# Mutating a minibinder against bacterioferritin

The target is bacterioferritin: MQPVSPRVVELLNDALTFELTVTNTYFLNARMLDAWGLPKLGKVFYDLSIDEMRDADDLIQRVLLFDGHPNVQRLGAIRVGETAEEMIVLALDSEKAAVAQFNASAKECHELGDHGTASVFEEMVLDEEKHADWFEAQLAAIERVGAPQYLAAQITTETP

The starting binder is: MTLEERLKRAQEEIAKYQRELADPNIGPKGRILANFRLDKWQFFGKSLAEAVAQQRAEEEEARQ

Predicted starting complex, target first:
């Protein structure tokens, strides 16, 4: 079907660029955390990478509904943290940027008269807000107990 | 979920989307989605396979 405006497909593809970027970033974070002996935190980033890939898939499905071309080749900057703390800080920054972007996209879709696509962006806002809240809680925990104590809880190795 | 369990999942997803792409009735939109999903699971699978190979090499070295 045709979109109410070609701008709707542009907004969907902008979101797709973000989702593909964080899919790759979070997967790399997970692999590095596993290699550093922090598999509990590594699993969180792995699960987030899968969730962001599902969001990318939903965006592609919507672009295809409009007979548009999904831009799967465009990525933003992949920022891989050098420490677990930095990974959480960068992830929080990305999630907050996503909340702002998707709120603006939902508003623009409503103004164009595409309330269906606006609803897709609103749902994504809620999901990214949950992620941001979780990352904020981790940074608060790190401030409360310190990075070494926080990271010790991210190890699954049992003491003999 | 162990690295081996994550790799096994990725291999199952790869096989699934390869079968979908071999279906001549998939249609153009279905092909685009299956190709995207296959590409992502192949990206995950390659990295996971390298990690499993590394883990096995370390385990073999430790037994010597």

All structures and binding effects described here come from computation, not measurement.

1. The first design makes two mutations in the binder's second helix, I32F and A51D. Ile32 packs against target Leu64, and Ala51 only grazes target Arg31. Carrying both, the binder is predicted to bind more strongly than the starting design. Phe32 spreads across target Ile60, Leu64, Pro70 and Val72, while Asp51 and binder Glu50 form salt bridges with Arg31. Fuller hydrophobic coverage and charge pairing may both contribute. This becomes the best design so far.

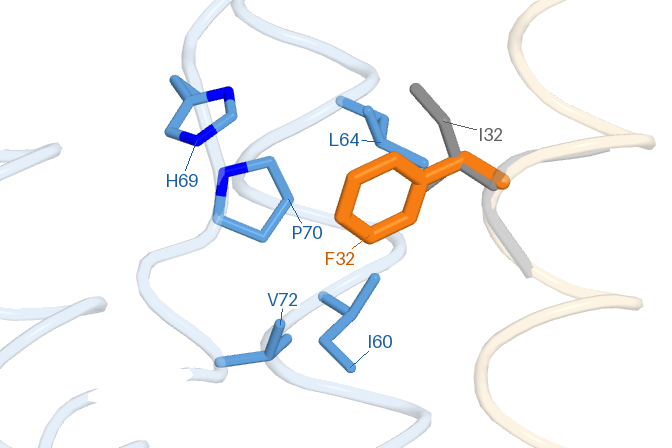
I32F beside target Ile60, Leu64, Pro70 and Val72, with the old side chain gray, the new one orange and target residues blue. Dashes in these pictures mark polar contacts in a single prediction; only those that persist from model to model count as bonds in the text.

2. K40I and F43Y change the middle of that helix, where Lys40 rests on target Met53 and Phe43 on target Phe27. Predicted binding after these mutations is stronger. Both new side chains keep the same partners; binder Leu48 gains contact with Phe27, and binder Phe44 loses Met53. Isoleucine may suit a nonpolar neighbor better than lysine does, though the contacts do not clearly explain the gain. This is now the best design so far, and its four mutations carry forward.

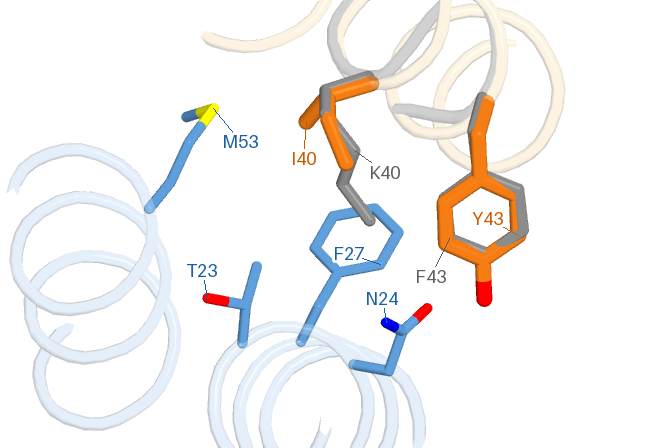
K40I and F43Y with target Thr23, Asn24, Phe27 and Met53.

3. Y43K and D51E replace the tyrosine on target Phe27 and the aspartate paired with target Arg31. Swapped into the best design so far, they are predicted to impair binding severely. Lys43 leaves Phe27 and hydrogen-bonds to target Asn24. The longer Glu51 still touches Arg31, but loses the salt bridge and approaches target Asp34. Lost aromatic packing and repulsion between the acids are both plausible costs. The pair is discarded.

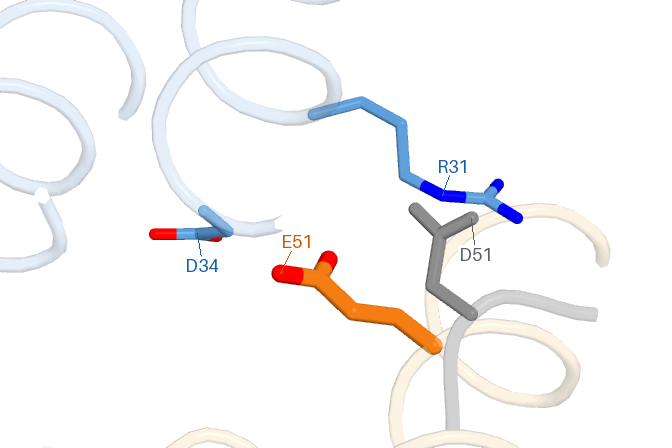
D51E with target Arg31 and Asp34.

4. M1V and R6H alter the binder's amino-terminal end. Met1 lies against target Lys43, while Arg6, in the first helix, pairs with target Asp34 and packs on Tyr46. When these mutations are introduced, the modelled complex is much weaker. Val1 hardly reaches Lys43, and His6 only brushes target Asp47. Histidine probably lacks the length and charge to do the arginine's work. Neither mutation is kept.

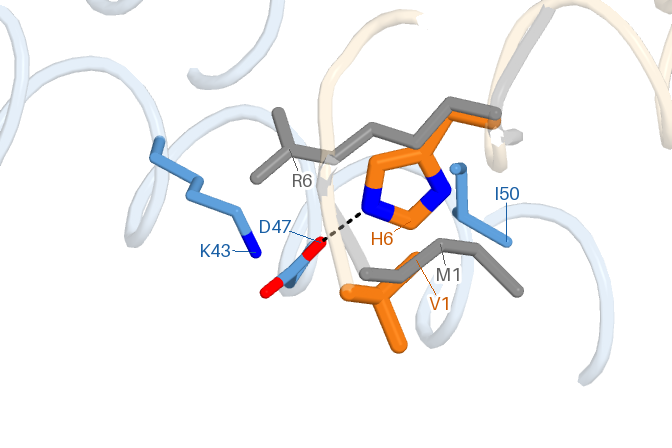
R6H and M1V near target Lys43, Asp47 and Ile50, with the old binder laid onto the new pose.

5. R9E reverses the charge of a first-helix arginine close to target Arg54, and D51A removes the acid paired with target Arg31. Predicted binding strength seems far lower than for the best design so far. Glu9 hydrogen-bonds to target Tyr46, but Arg31 loses its salt bridges to both binder positions 50 and 51. That loss probably outweighs any relief of repulsion at position 9, and the design is set aside.

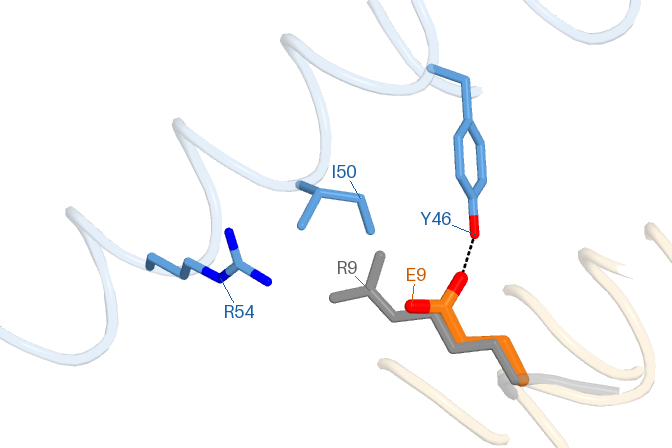
R9E with target Tyr46, Ile50 and Arg54.

6. R9K keeps the positive charge near target Arg54, while F36M replaces a second-helix ring lying against target Leu20, Asp57, Ile60 and Val72. The computed verdict is a large loss of binding. The binder has no reliable placement, so new contacts cannot be read. Flexible methionine may fill this mostly hydrophobic site less well than a flat ring. Both mutations are dropped.

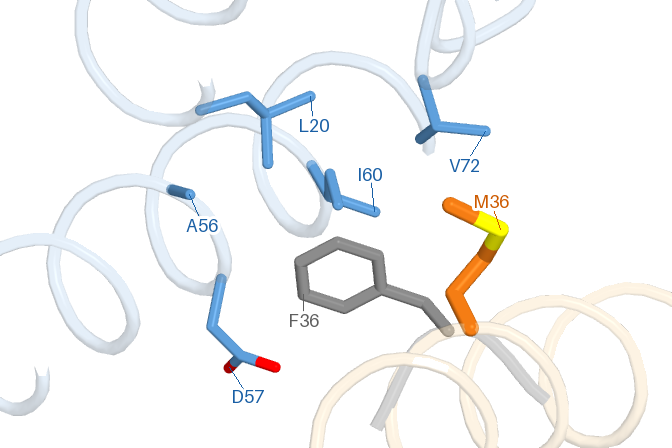
F36M, laid onto the earlier design's pose, with target Leu20, Asp57, Ile60 and Val72.

7. F44V and E59Q both fall in the second helix. Phe44 packs against target Thr23, Phe27 and Ile50, whereas Glu59 has no lasting partner on the target. With these mutations, the binder is expected to be far weaker, and its position on the target becomes uncertain. The likelier cause is Val44, which is probably too short to span the site. The design is not retained.

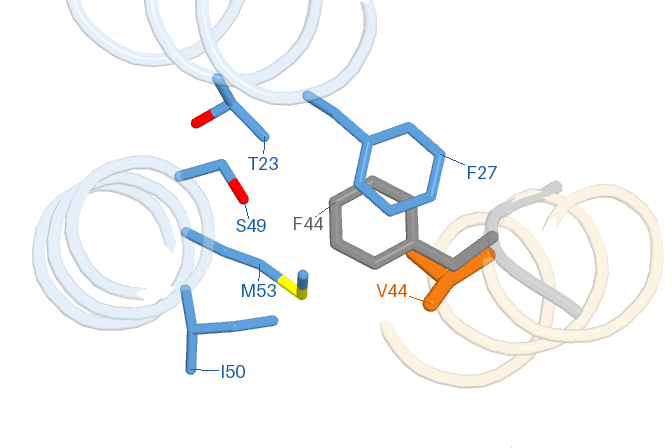
F44V with target Thr23, Phe27, Ile50 and Met53.

8. The next design combines K29V and F36L. Lys29, early in the second helix, packs on target Leu64, hydrogen-bonds to its backbone and pairs with target Asp67; Phe36 covers the patch around target Leu20 and Ile60. Predicted binding is much weaker, with no dependable docking arrangement. Valine cannot make the lysine's polar bonds, and leucine offers less surface than phenylalanine, so either could be responsible. Neither carries forward.

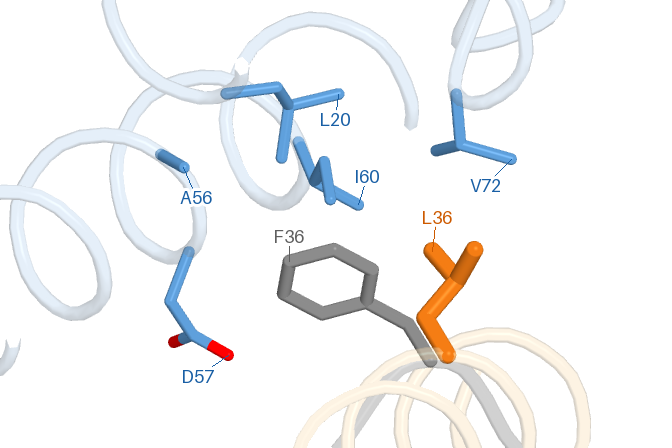
F36L, laid onto the earlier design's pose, with target Leu20, Asp57, Ile60 and Val72.

9. M1Q changes the residue touching target Lys43, and L33N changes a second-helix leucine packed against target Ile60, Gln61 and Leu64. Together they are predicted to impair binding sharply, and the model cannot place the binder with confidence. Asparagine is polar and a poor helix former, so it probably serves this largely nonpolar surface badly. The best design so far stands.

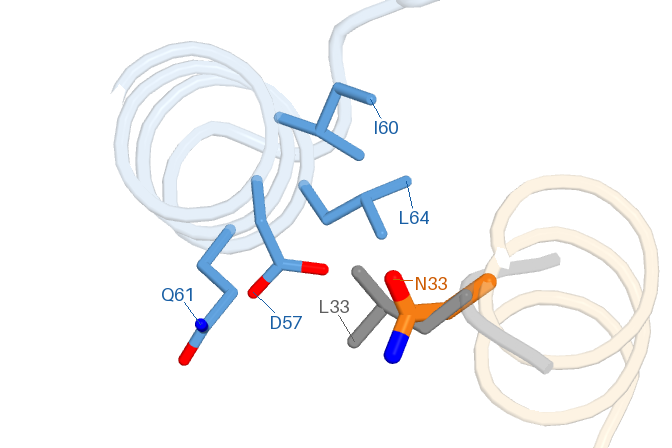
L33N, laid onto the earlier design's pose, with target Asp57, Ile60, Gln61 and Leu64.

10. R6Q removes the charge paired with target Asp34, and F44H changes the ring against target Thr23, Phe27 and Ile50. The resulting complex is predicted to be much weaker. Gln6 keeps target Tyr46 and hydrogen-bonds to target Arg31, which loses its salt bridge to binder Glu50. His44 retains only Phe27. Lost charge pairs and a smaller, more polar ring may share the blame. The pair is rejected.

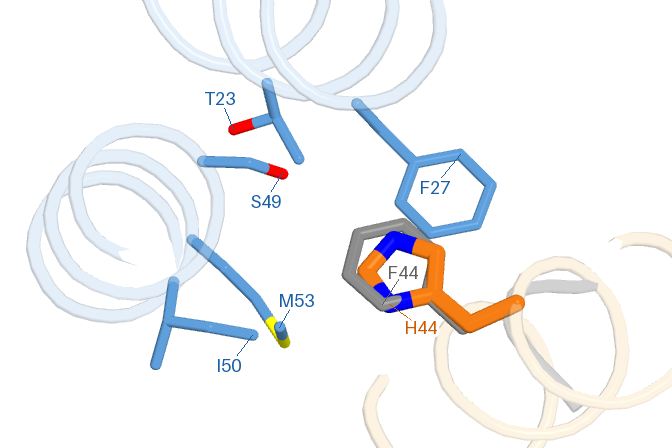
F44H with target Thr23, Phe27, Ile50 and Met53.

11. M1W enlarges the residue on target Lys43, and E50D shortens a second-helix acid paired with target Arg31. Computed binding strength is lower than for the best design so far. Trp1 merely skims target Lys43 and Asp47, and Asp50 makes no steady contact. Aspartate seems too short to reach Arg31 from here, and the added bulk at position 1 finds little to rest on. Both are discarded.

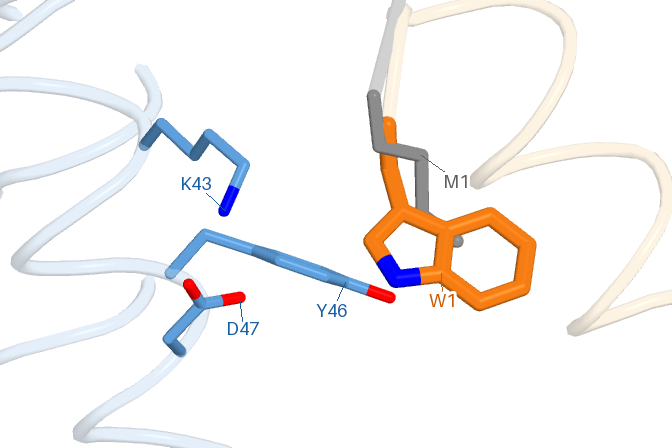
M1W with target Lys43, Tyr46 and Asp47.

12. L33A trims the leucine on target Ile60, Gln61 and Leu64, while D51Y puts a ring in place of the acid on target Arg31. The prediction is a large loss of binding, with no trustworthy arrangement of the complex. Removing hydrophobic packing and a salt bridge at opposite ends of the helix could account for this. The design goes no further.

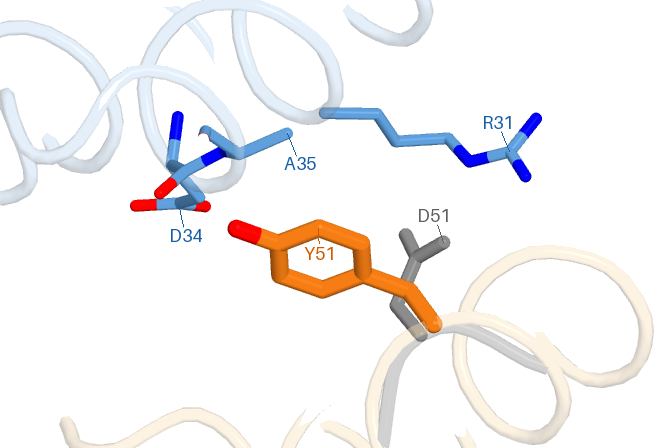
D51Y, laid onto the earlier design's pose, with target Arg31, Asp34 and Ala35.

13. R9I removes the positive charge near target Arg54, and F36M again replaces the ring on target Leu20, Asp57, Ile60 and Val72. This binder is predicted to be far weaker and finds no definite position. The result matches design 6, which casts suspicion on the shared F36M, although both designs also lose Arg9. Neither mutation is adopted.

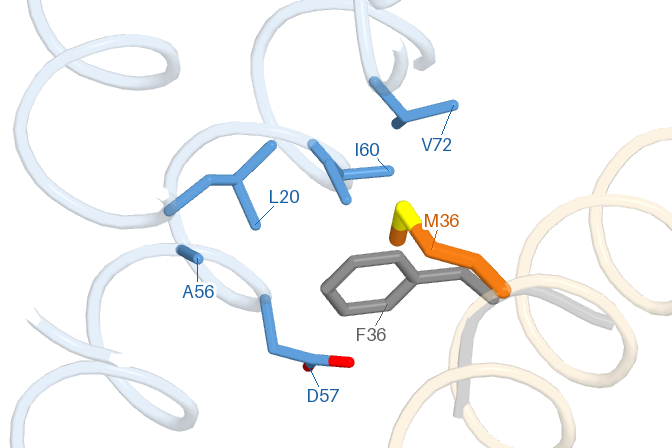
F36M, laid onto the earlier design's pose, with target Leu20, Ala56, Ile60 and Val72.

14. R37F and D51F put rings at two second-helix positions that form salt bridges, Arg37 with target Asp57 and Asp51 with target Arg31. Modelled binding afterward is much weaker, and the binder's placement is unresolved. These charged target residues probably need oppositely charged partners more than extra hydrophobic surface. The design is set aside.

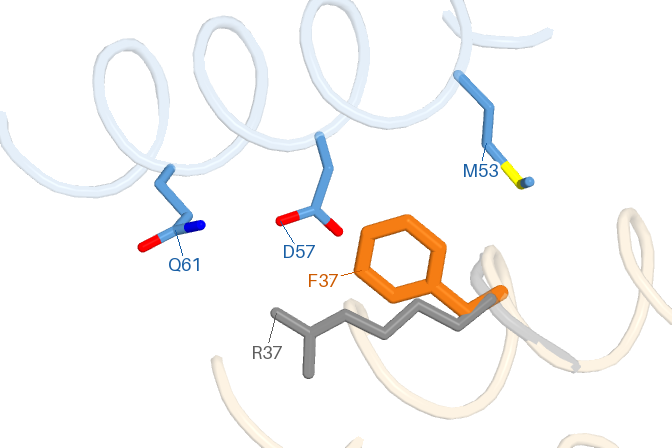
R37F, laid onto the earlier design's pose, with target Met53, Asp57 and Gln61.

15. L33A is now paired with E50M, changing the leucine on target Ile60, Gln61 and Leu64 and the glutamate paired with target Arg31. The mutations are expected to impair binding greatly, and no credible complex emerges. As in design 12, reduced packing at position 33 comes with the loss of an acid, so their effects cannot be separated. Both are dropped.

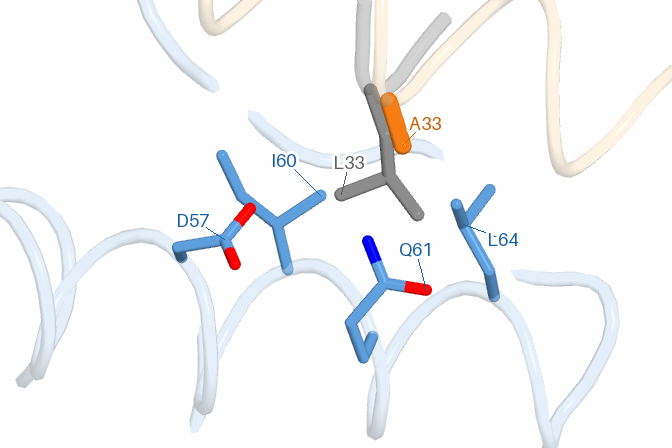
L33A with target Asp57, Ile60, Gln61 and Leu64.

16. I40A shrinks the side chain on target Met53, and F44Y adds a hydroxyl to the ring on target Thr23, Phe27 and Ile50. With both introduced, the predicted complex is far weaker and its geometry uncertain. Alanine may leave Met53 uncovered, and the hydroxyl may be hard to accommodate against a mostly nonpolar surface. The best design so far is unchanged.

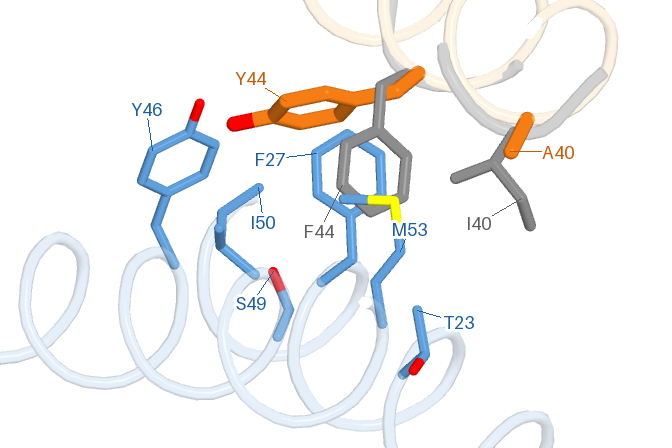
F44Y and I40A, laid onto the earlier design's pose, with target Thr23, Phe27, Ile50 and Met53.

17. R6M replaces the arginine on target Asp34 and Tyr46, and L33F enlarges the leucine on target Ile60, Gln61 and Leu64. Predicted binding strength is much lower than for the best design so far, and the binder cannot be placed reliably. Methionine gives up the salt bridge, while phenylalanine may crowd a site that leucine already fills. Neither is kept.

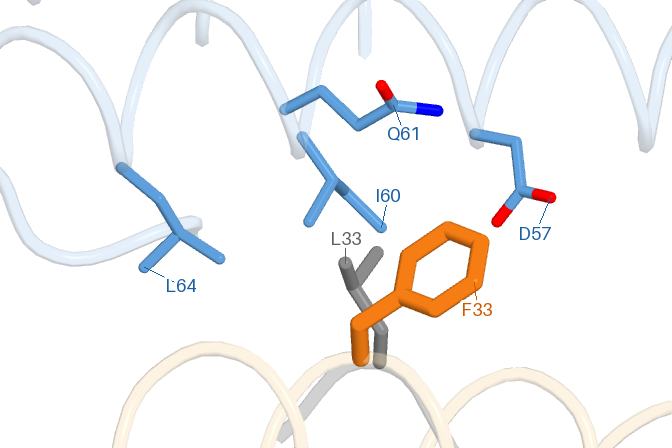
L33F with target Asp57, Ile60, Gln61 and Leu64.

18. I40Q and F44M change the isoleucine on target Met53 and the ring on target Thr23, Phe27 and Ile50. The computed verdict is essentially no change in binding. Gln40 still packs on Met53, and Met44 keeps Phe27 and Ile50 while trading Thr23 for target Tyr46. A long nonpolar side chain can apparently stand in for the ring here. The best design so far is retained.

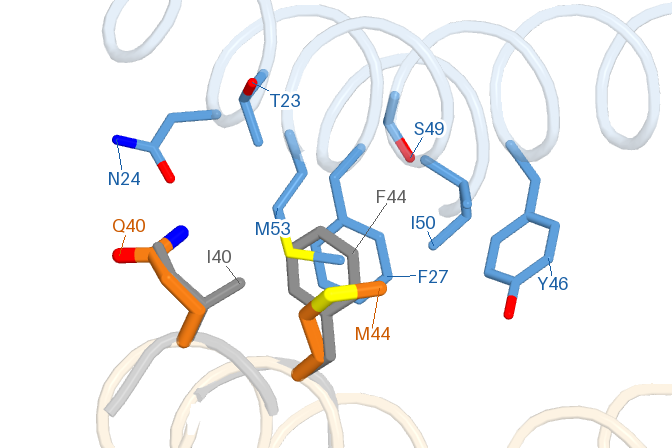
F44M and I40Q with target Thr23, Phe27, Tyr46, Ile50 and Met53.

The best design overall is design 2, which carries I32F, K40I, F43Y and A51D and is predicted to bind far better than the starting binder.

Its sequence is: MTLEERLKRAQEEIAKYQRELADPNIGPKGRFLANFRLDIWQYFGKSLAEDVAQQRAEEEEARQ

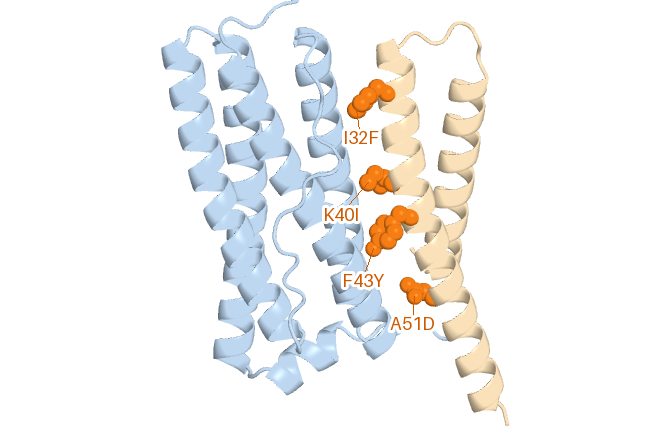
The whole final complex, with the target pale blue, the binder pale orange and side chains that differ from the start as orange spheres.

Because the mutations came in pairs, the preference at any one position is an inference. The predictions favor a binder whose second helix lays a hydrophobic stripe along the target. Binder Phe32, Leu33 and Phe36 cover the patch formed by target Leu20, Ile60, Leu64, Pro70 and Val72, with rings favored at 32 and 36 and leucine at 33. Farther along, binder Ile40, Trp41, Tyr43, Phe44 and Leu48 cover target Met53, Ile50 and Phe27. Position 40 appears to need enough length to reach Met53, position 43 an aromatic ring, and position 44 a sizable nonpolar side chain such as phenylalanine or methionine.

Along this stripe, the predictions favor matched charges: binder Lys29 with target Asp67, binder Arg37 with target Asp57, binder Arg6 with target Asp34, and binder Glu50 and Asp51 with target Arg31. Reach seems to matter as well as charge, with the longer acid preferred at 50 and the shorter at 51. The changes to avoid are trimming the hydrophobic side chains, placing polar groups at 33 or 44, and replacing salt-bridging residues with uncharged ones.